Side-chain swaps in a nanobody against a carboxyltransferase domain-containing protein

The target is a carboxyltransferase domain-containing protein from Gammaproteobacteria.

Target sequence: MKPRIEVVAIDCLMLRLFDDIAESNMPWMLAASERLRASFAGQLIDLVPSYTTLMVHYDLLALSPAQARELINQALTGLQP

Starting nanobody, numbered sequentially rather than by an antibody scheme: QVQLQESGGGLVQPGGSLRLSCAASGSTFSLHNYGWYRQAPGKQRELVAAIFNDGTIYYADSVKGRFTISRDNAKNTVYLQMNSLKPEDTAVYYCTARDRYTRTKYWGQGTQVTVSS

The two are predicted to dock like this:
Amino acid sequence: MKPRIEVVAIDCLMLRLFDDIAESNMPWMLAASERLRASFAGQLIDLVPSYTTLMVHYDLLALSPAQARELINQALTGLQP
Amino acid sequence: QVQLQESGGGLVQPGGSLRLSCAASGSTFSLHNYGWYRQAPGKQRELVAAIFNDGTIYYADSVKGRFTISRDNAKNTVYLQMNSLKPEDTAVYYCTARDRYTRTKYWGQGTQVTVSS
């Protein structure tokens, strides 16, 4: 897993966890989703998972883009499937 | 508690301009972050612009260069100047605020903007 963050909109970040689709990704995707929901809490507007990515739509009035990136990085720290 | 009241919406031709106002009452105006969202029929609400208490400003790509957000702390009012309006800008525009202490998010009632020839 080599996470990277791409800007999709001013209040939306794409978290790419994997380069290729594989069934082995799903436990990681689910674990990351749970961590992100806990980390963003009431500051999360929506979290949309895909096969290799998680789209994070957050409340820009509560979090700057820099703070949102930090919450993502913290959510992935020590992540286990 | 914060109450938000939008005004300035209406019908305008393409290429025209409107200025939306959001009057805030109740809590301390200068300590909150404010934003404008819009929602067209059948679409999800989208952020248009935000202005933080420290003066930092963000715009959606779709409105950059055409819309300007500002705040007047003396009048407890947030503005959205909308220039070069397009039919795609047609939506209900909502003022919103985020209270830094309670984390409560407040919404206005919305004001309709219609851009039509």
């Amino acid at each position: 897993m080599k996470p990277r963050i791409e800007v999709v909109a001013i209040d939306c970040l794409m978290l790419r966890l994997f380069d290729d689709i594989a069934e082995s990704n799903m436990p990681w995707m689910l674990a990351a989703s749970e961590r992100l929901r806990a980390s963003f809490a009431g500051q999360l507007i929506d979290l949309v998972p895909s096969y290799t990515t998680l789209m994070v739509h957050y409340d820009l009035l509560a979090l700057s883009p820099a703070q949102a990136r930090e919450l993502i990085n913290q959510a992935l720290t020590g992540l286990q499937p | 508690q914060v109450q938000l009241q939008e005004s300035g919406g209406g019908l305008v031709q393409p290429g025209g301009s409107l200025r939306l106002s959001c009057a805030a009452s109740g809590s301390t105006f200068s300590l909150h972050n404010y934003g404008w969202y819009r929602q067209a029929p059948g679409k999800q609400r989208e952020l248009v612009a935000a202005i933080f208490n420290d003066g930092t400003i963000y715009y959606a790509d779709s409105v950059k260069g055409r819309f300007t957000i500002s705040r007047d702390n003396a009048k407890n009012t947030v503005y959205l100047q909308m220039n070069s309006l397009k039919p795609e800008d047609t939506a209900v525009y909502y003022c919103t605020a985020r209270d830094r202490y309670t984390r409560t998010k407040y919404w206005g009632q919305g004001t309709q903007v219609t851009v039509s020839s």

All structures and effects on binding are computed estimates, untested by experiment.

1. Does swapping the binder's asparagine 33 to tyrosine weaken or strengthen its grip on the target? It weakens the predicted grip. Asn33, in CDR1, hydrogen-bonds to the backbone of target Leu61, whereas the variant cannot be placed reliably. A long aromatic side chain probably cannot reproduce the short amide's bond. The starting design remains the incumbent, the best so far.

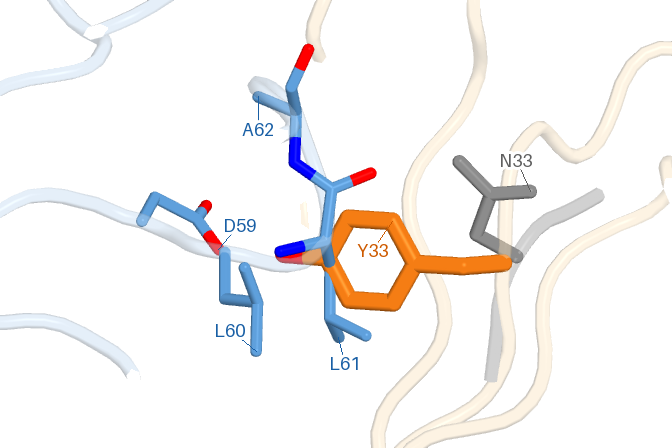
Asparagine 33 to tyrosine, overlaid on the earlier pose near target Asp59 to Ala62, with the old side chain gray, the new one orange and target residues blue. Only one of the repeated predictions is pictured each time, with dashes for its possible hydrogen bonds; some don't hold up in repeat predictions, and the text doesn't count them.

2. What verdict would you give the binder's tyrosine 59 to leucine with arginine 98 to tyrosine? Favourable; predicted binding goes up. In CDR3, Tyr98 keeps arginine's packing against target Leu61 and Ala62 but gives up its salt bridge to target Asp59. Binder position 59, in CDR2, only grazes target Ile10 either way. Binder Leu47, Tyr58 and Thr96 also lose packing against target Asp11, Ile10 and Leu61, respectively, so the contacts do not explain the gain. Both swaps carry forward.

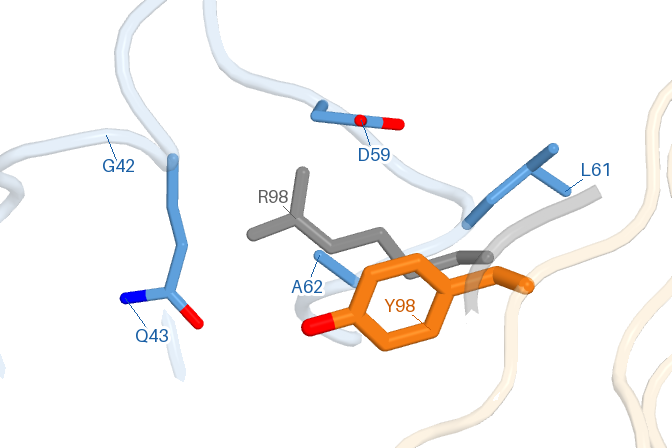
Arginine 98 to tyrosine, beside target Gln43, Asp59, Leu61 and Ala62.

3. Does the asparagine 33 to tryptophan variant weaken or strengthen the binder's association with the target? It greatly weakens the modelled association. No dependable pose replaces the one in which Asn33 bonds to the backbone of target Leu61. As with tyrosine, a bulky ring seems ill suited to this close polar contact.

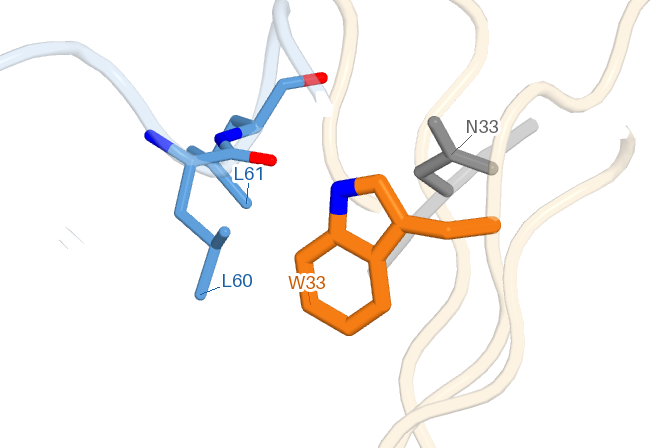
Asparagine 33 to tryptophan, beside target Leu60 and Leu61.

4. What's the verdict on the binder's tyrosine 98 to isoleucine? Unfavourable, with much weaker predicted binding. Tyr98 lies against target Leu61 and Ala62, while the variant's placement is uncertain. Hydrophobicity alone appears insufficient, perhaps because a short, branched side chain lacks the reach.

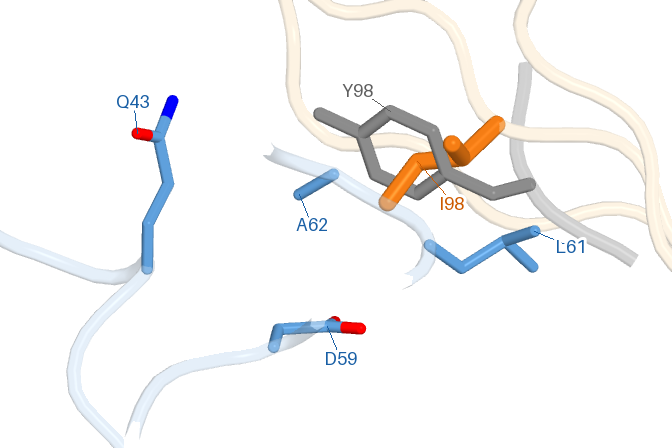
Tyrosine 98 to isoleucine, beside target Gln43, Asp59, Leu61 and Ala62.

5. Do glycine 35 to leucine and tyrosine 98 to histidine together loosen or tighten the binder's grip? They are predicted to loosen it sharply. In the incumbent, Gly35 skims target Leu61 and Tyr98 covers target Leu61 and Ala62; the variant has no trustworthy pose. Leucine may crowd the interface, or histidine may offer too little nonpolar surface.

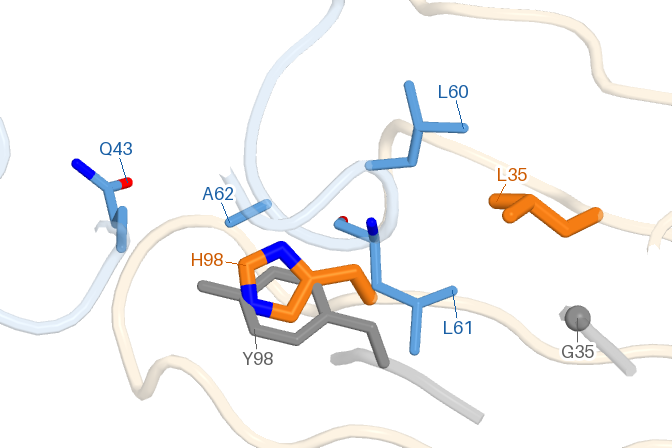
Glycine 35 to leucine and tyrosine 98 to histidine, with target Gln43, Leu60, Leu61 and Ala62.

6. How would you judge the binder's asparagine 33 to isoleucine with arginine 100 to glutamine? Unfavourable; computed binding falls steeply. The new contacts cannot be read with confidence. Isoleucine's side chain cannot make Asn33's hydrogen bond to target Leu61, while Arg100 has no consistent target contact to lose. Position 33 is thus the likelier cause, though neither swap is isolated.

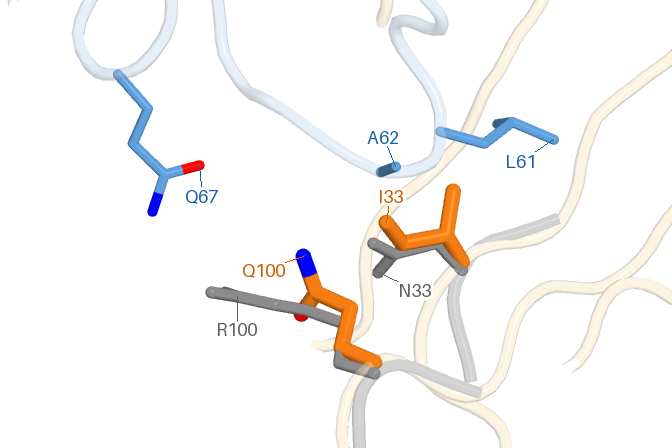
Asparagine 33 to isoleucine and arginine 100 to glutamine, overlaid on the earlier pose near target Leu61, Ala62 and Gln67.

7. Does the variant with tyrosine 58 to phenylalanine and lysine 105 to serine associate more weakly or more strongly? Far more weakly, by prediction. The incumbent's Tyr58 rests on target Leu60 and Pro65, and its Lys105, in CDR3, forms a salt bridge with target Asp59. The variant finds no convincing pose. Small, neutral serine cannot keep that bridge, a plausible cause, although position 58 also loses its hydroxyl.

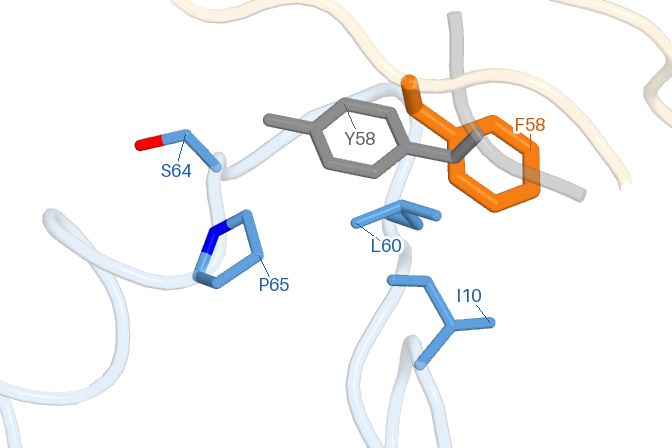
Tyrosine 58 to phenylalanine, beside target Ile10, Leu60, Ser64 and Pro65.

8. What's the verdict on the binder's tyrosine 58 to phenylalanine with tyrosine 98 to arginine? Unfavourable, with weaker modelled binding. Phe58 still meets target Leu60 and Pro65, and Arg98 restores the bridge to target Asp59 while retaining contact with target Leu61 and Ala62. Binder Asn33 and Thr96 even gain packing against target Leu61, as does binder Leu47 against target Asp11. These added contacts leave the decline unexplained.

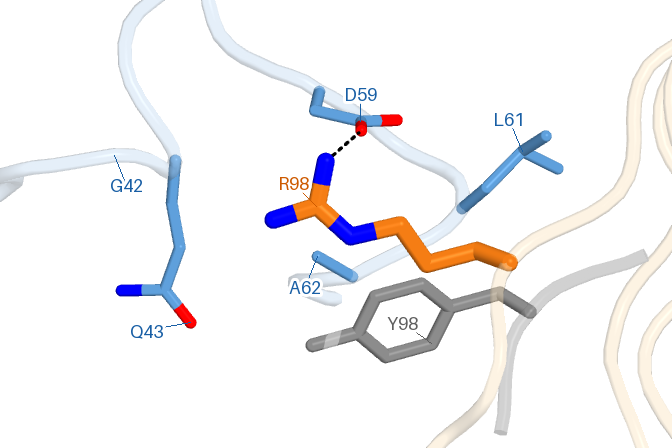
Tyrosine 98 to arginine, beside target Gly42, Gln43, Asp59, Leu61 and Ala62.

9. Would tyrosine 58 to phenylalanine with lysine 105 to arginine weaken or strengthen the binder's grip? The pair strengthens the predicted grip. Phe58 adds target Ile10 to its contacts with Leu60 and Pro65, a nonpolar patch that should suit a plain ring. Arg105 preserves the bridge to target Asp59, and binder Leu47 regains target Asp11. Variant 7 differs only in having serine at 105, which suggests that a long, positive side chain matters there. The gain over the incumbent belongs to the pair, and both swaps are kept.

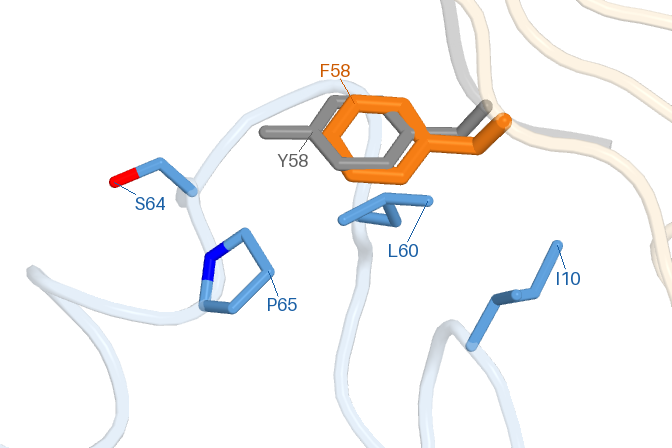
Tyrosine 58 to phenylalanine, with target Ile10, Leu60, Ser64 and Pro65.

10. What verdict would you give the binder's leucine 59 to tyrosine with tyrosine 98 to arginine? Unfavourable; expected binding drops a long way. The incumbent's Leu59 brushes target Ile10 and its Tyr98 leans on target Leu61 and Ala62. Restoring both starting residues leaves the pose unresolved, in keeping with the preference seen in variant 2.

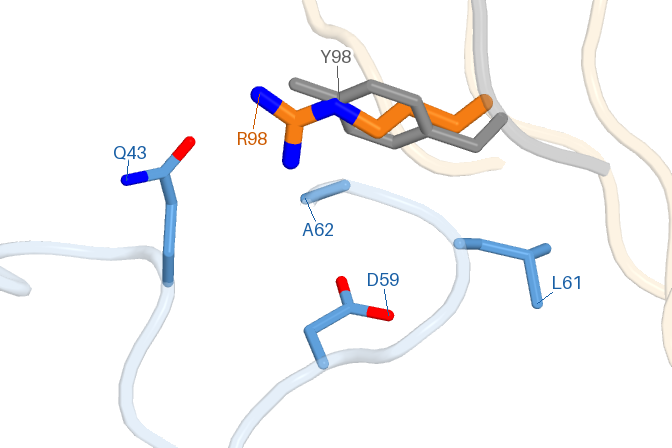
Tyrosine 98 to arginine, with target Gln43, Asp59, Leu61 and Ala62.

11. Does the phenylalanine 52 to histidine variant weaken or strengthen the binder's association? It strengthens the computed association. His52, in CDR2, keeps phenylalanine's packing against target Leu60 and Ser64 and adds a hydrogen bond to the backbone of that leucine. The benefit probably comes from a ring that can both pack and satisfy a polar backbone group. This variant becomes the incumbent.

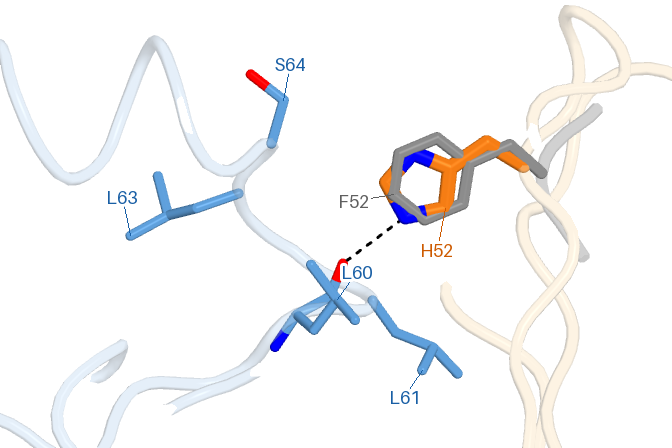
Phenylalanine 52 to histidine, beside target Leu60, Leu61, Leu63 and Ser64.

12. With His52 in the binder, what's the verdict on leucine 59 to tyrosine plus tyrosine 98 to arginine? Unfavourable, with far weaker predicted binding. Tyr59, like leucine, hardly reaches target Ile10. Arg98 takes over tyrosine's contacts with target Leu61 and Ala62 but forms no salt bridge. Binder Leu47 loses its packing against target Ile10, and binder His52 its packing against target Leu60, so the pair may unsettle the wider interface.

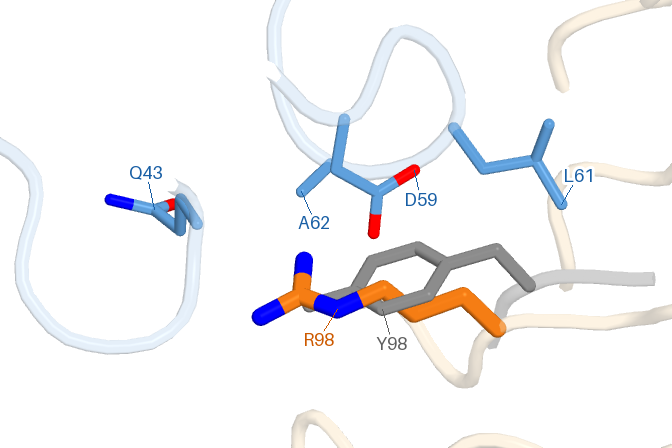
Tyrosine 98 to arginine, near target Gln43, Asp59, Leu61 and Ala62.

13. Do asparagine 33 to phenylalanine and tyrosine 98 to threonine weaken or strengthen the binder's grip? They weaken the modelled grip severely. In the incumbent, Asn33 both bonds to and rests against target Leu61, which Tyr98 also contacts along with target Ala62. The variant cannot be positioned with confidence. Losing the amide and shortening residue 98 could each contribute.

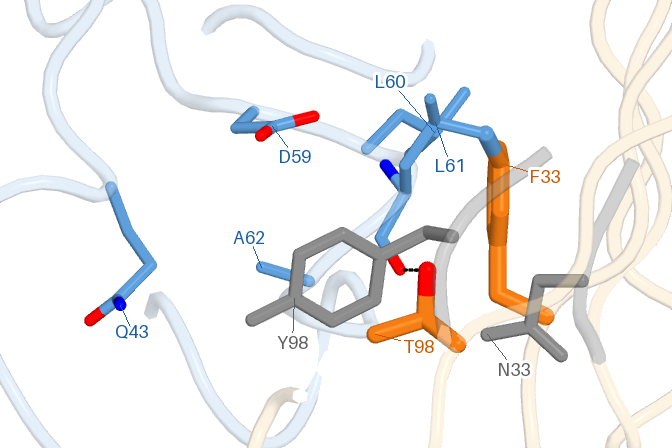
Asparagine 33 to phenylalanine and tyrosine 98 to threonine, with target Gln43 and Asp59 to Ala62.

14. How would you judge the binder's tyrosine 98 to arginine alone? Unfavourable; predicted binding goes down. Arginine keeps the contacts with target Leu61 and Ala62 and adds a bridge to target Asp59. Perhaps a flat ring covers this nonpolar surface better, outweighing the bridge. Variant 12 fares worse still and differs only by binder Tyr59, so leucine appears to help there despite making so little contact.

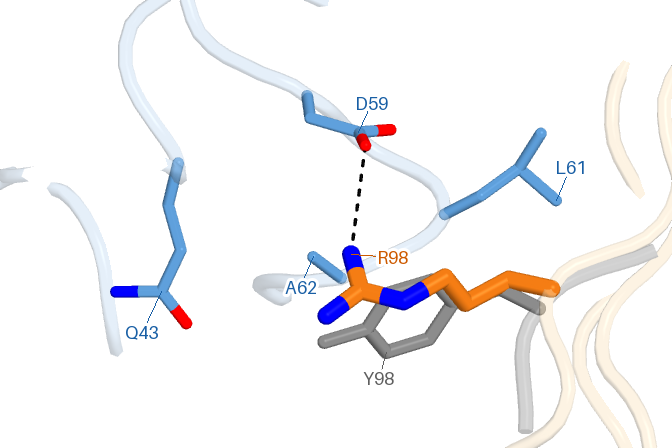
Tyrosine 98 to arginine, alongside target Gln43, Asp59, Leu61 and Ala62.

15. Does the variant with glycine 35 to tryptophan and threonine 96 to serine associate more weakly or more strongly? It is expected to associate much more weakly. Binder Gly35 just reaches target Leu61 and binder Thr96 packs against it, but no reliable pose emerges after the swaps. Tryptophan may take up space that this leucine needs, while serine lacks threonine's methyl group; the effects cannot be separated.

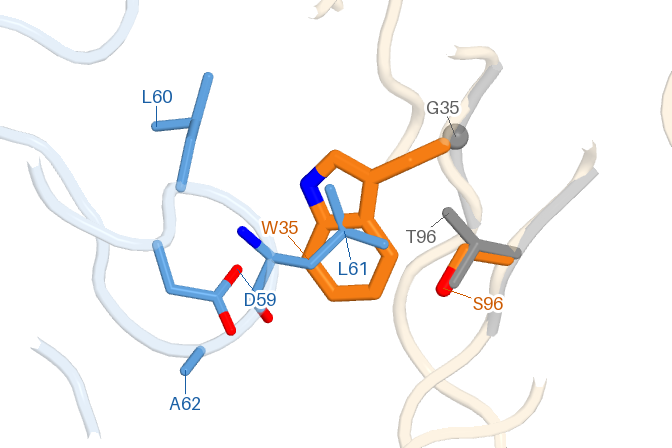
Glycine 35 to tryptophan and threonine 96 to serine, overlaid on the earlier pose near target Asp59 to Ala62.

16. What's the verdict on the binder's tyrosine 34 to phenylalanine? Neutral; predicted binding is essentially unchanged. Either ring at this CDR1 position makes only glancing contact with target Leu61, so the hydroxyl seems to matter little. The incumbent keeps Tyr34.

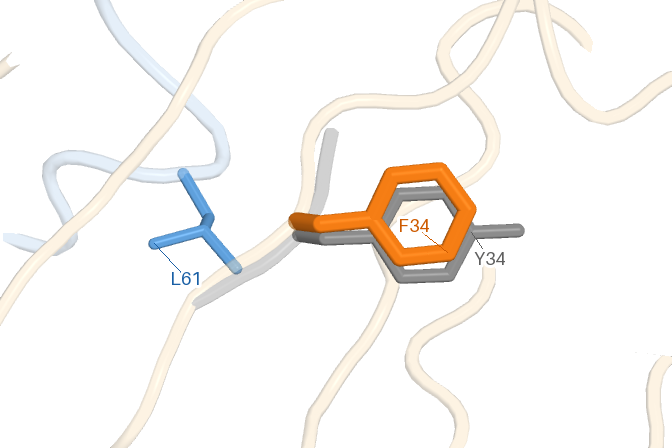
Tyrosine 34 to phenylalanine, beside target Leu61.

The best design overall is variant 11, which carries phenylalanine 52 to histidine, tyrosine 58 to phenylalanine, tyrosine 59 to leucine, arginine 98 to tyrosine and lysine 105 to arginine. It is predicted to bind far better than the starting nanobody, with moderate confidence in the modelled interface.

Final sequence: QVQLQESGGGLVQPGGSLRLSCAASGSTFSLHNYGWYRQAPGKQRELVAAIHNDGTIFLADSVKGRFTISRDNAKNTVYLQMNSLKPEDTAVYYCTAYDRYTRTRYWGQGTQVTVSS

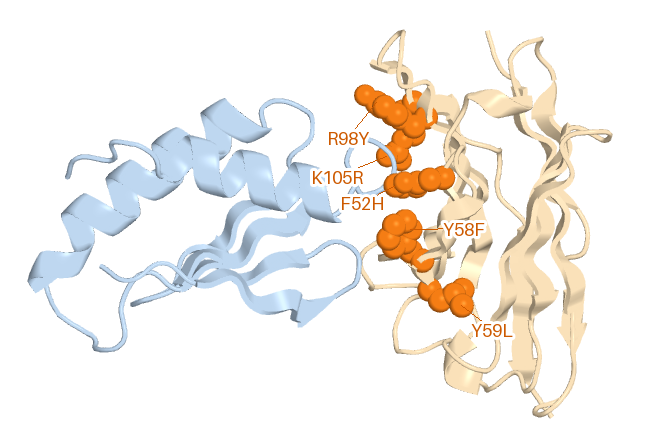
The whole final complex, with the target pale blue, the binder pale orange and side chains that differ from the start as orange spheres.

The predictions favour a binder that surrounds the target loop from Asp59 to Ser64 with nonpolar packing and well-placed polar bonds. Compact polar side chains, binder Asn33 and His52, hydrogen-bond to the target backbone at Leu61 and Leu60, respectively. Hydrophobic binder Phe58 and framework Leu47 cover target Ile10 and Leu60, with the ring also reaching target Pro65. Binder Thr96 and aromatic Tyr98 pack against target Leu61, while a long, positive side chain, binder Arg105, pairs with target Asp59. At binder position 59, leucine is preferred to tyrosine for reasons the contacts leave unclear.

On the binder, the predictions argue against large rings at 33, serine at 105, and isoleucine or arginine at 98, even when arginine adds a salt bridge. Bulk at 35 also looks risky, although it appears only alongside other swaps.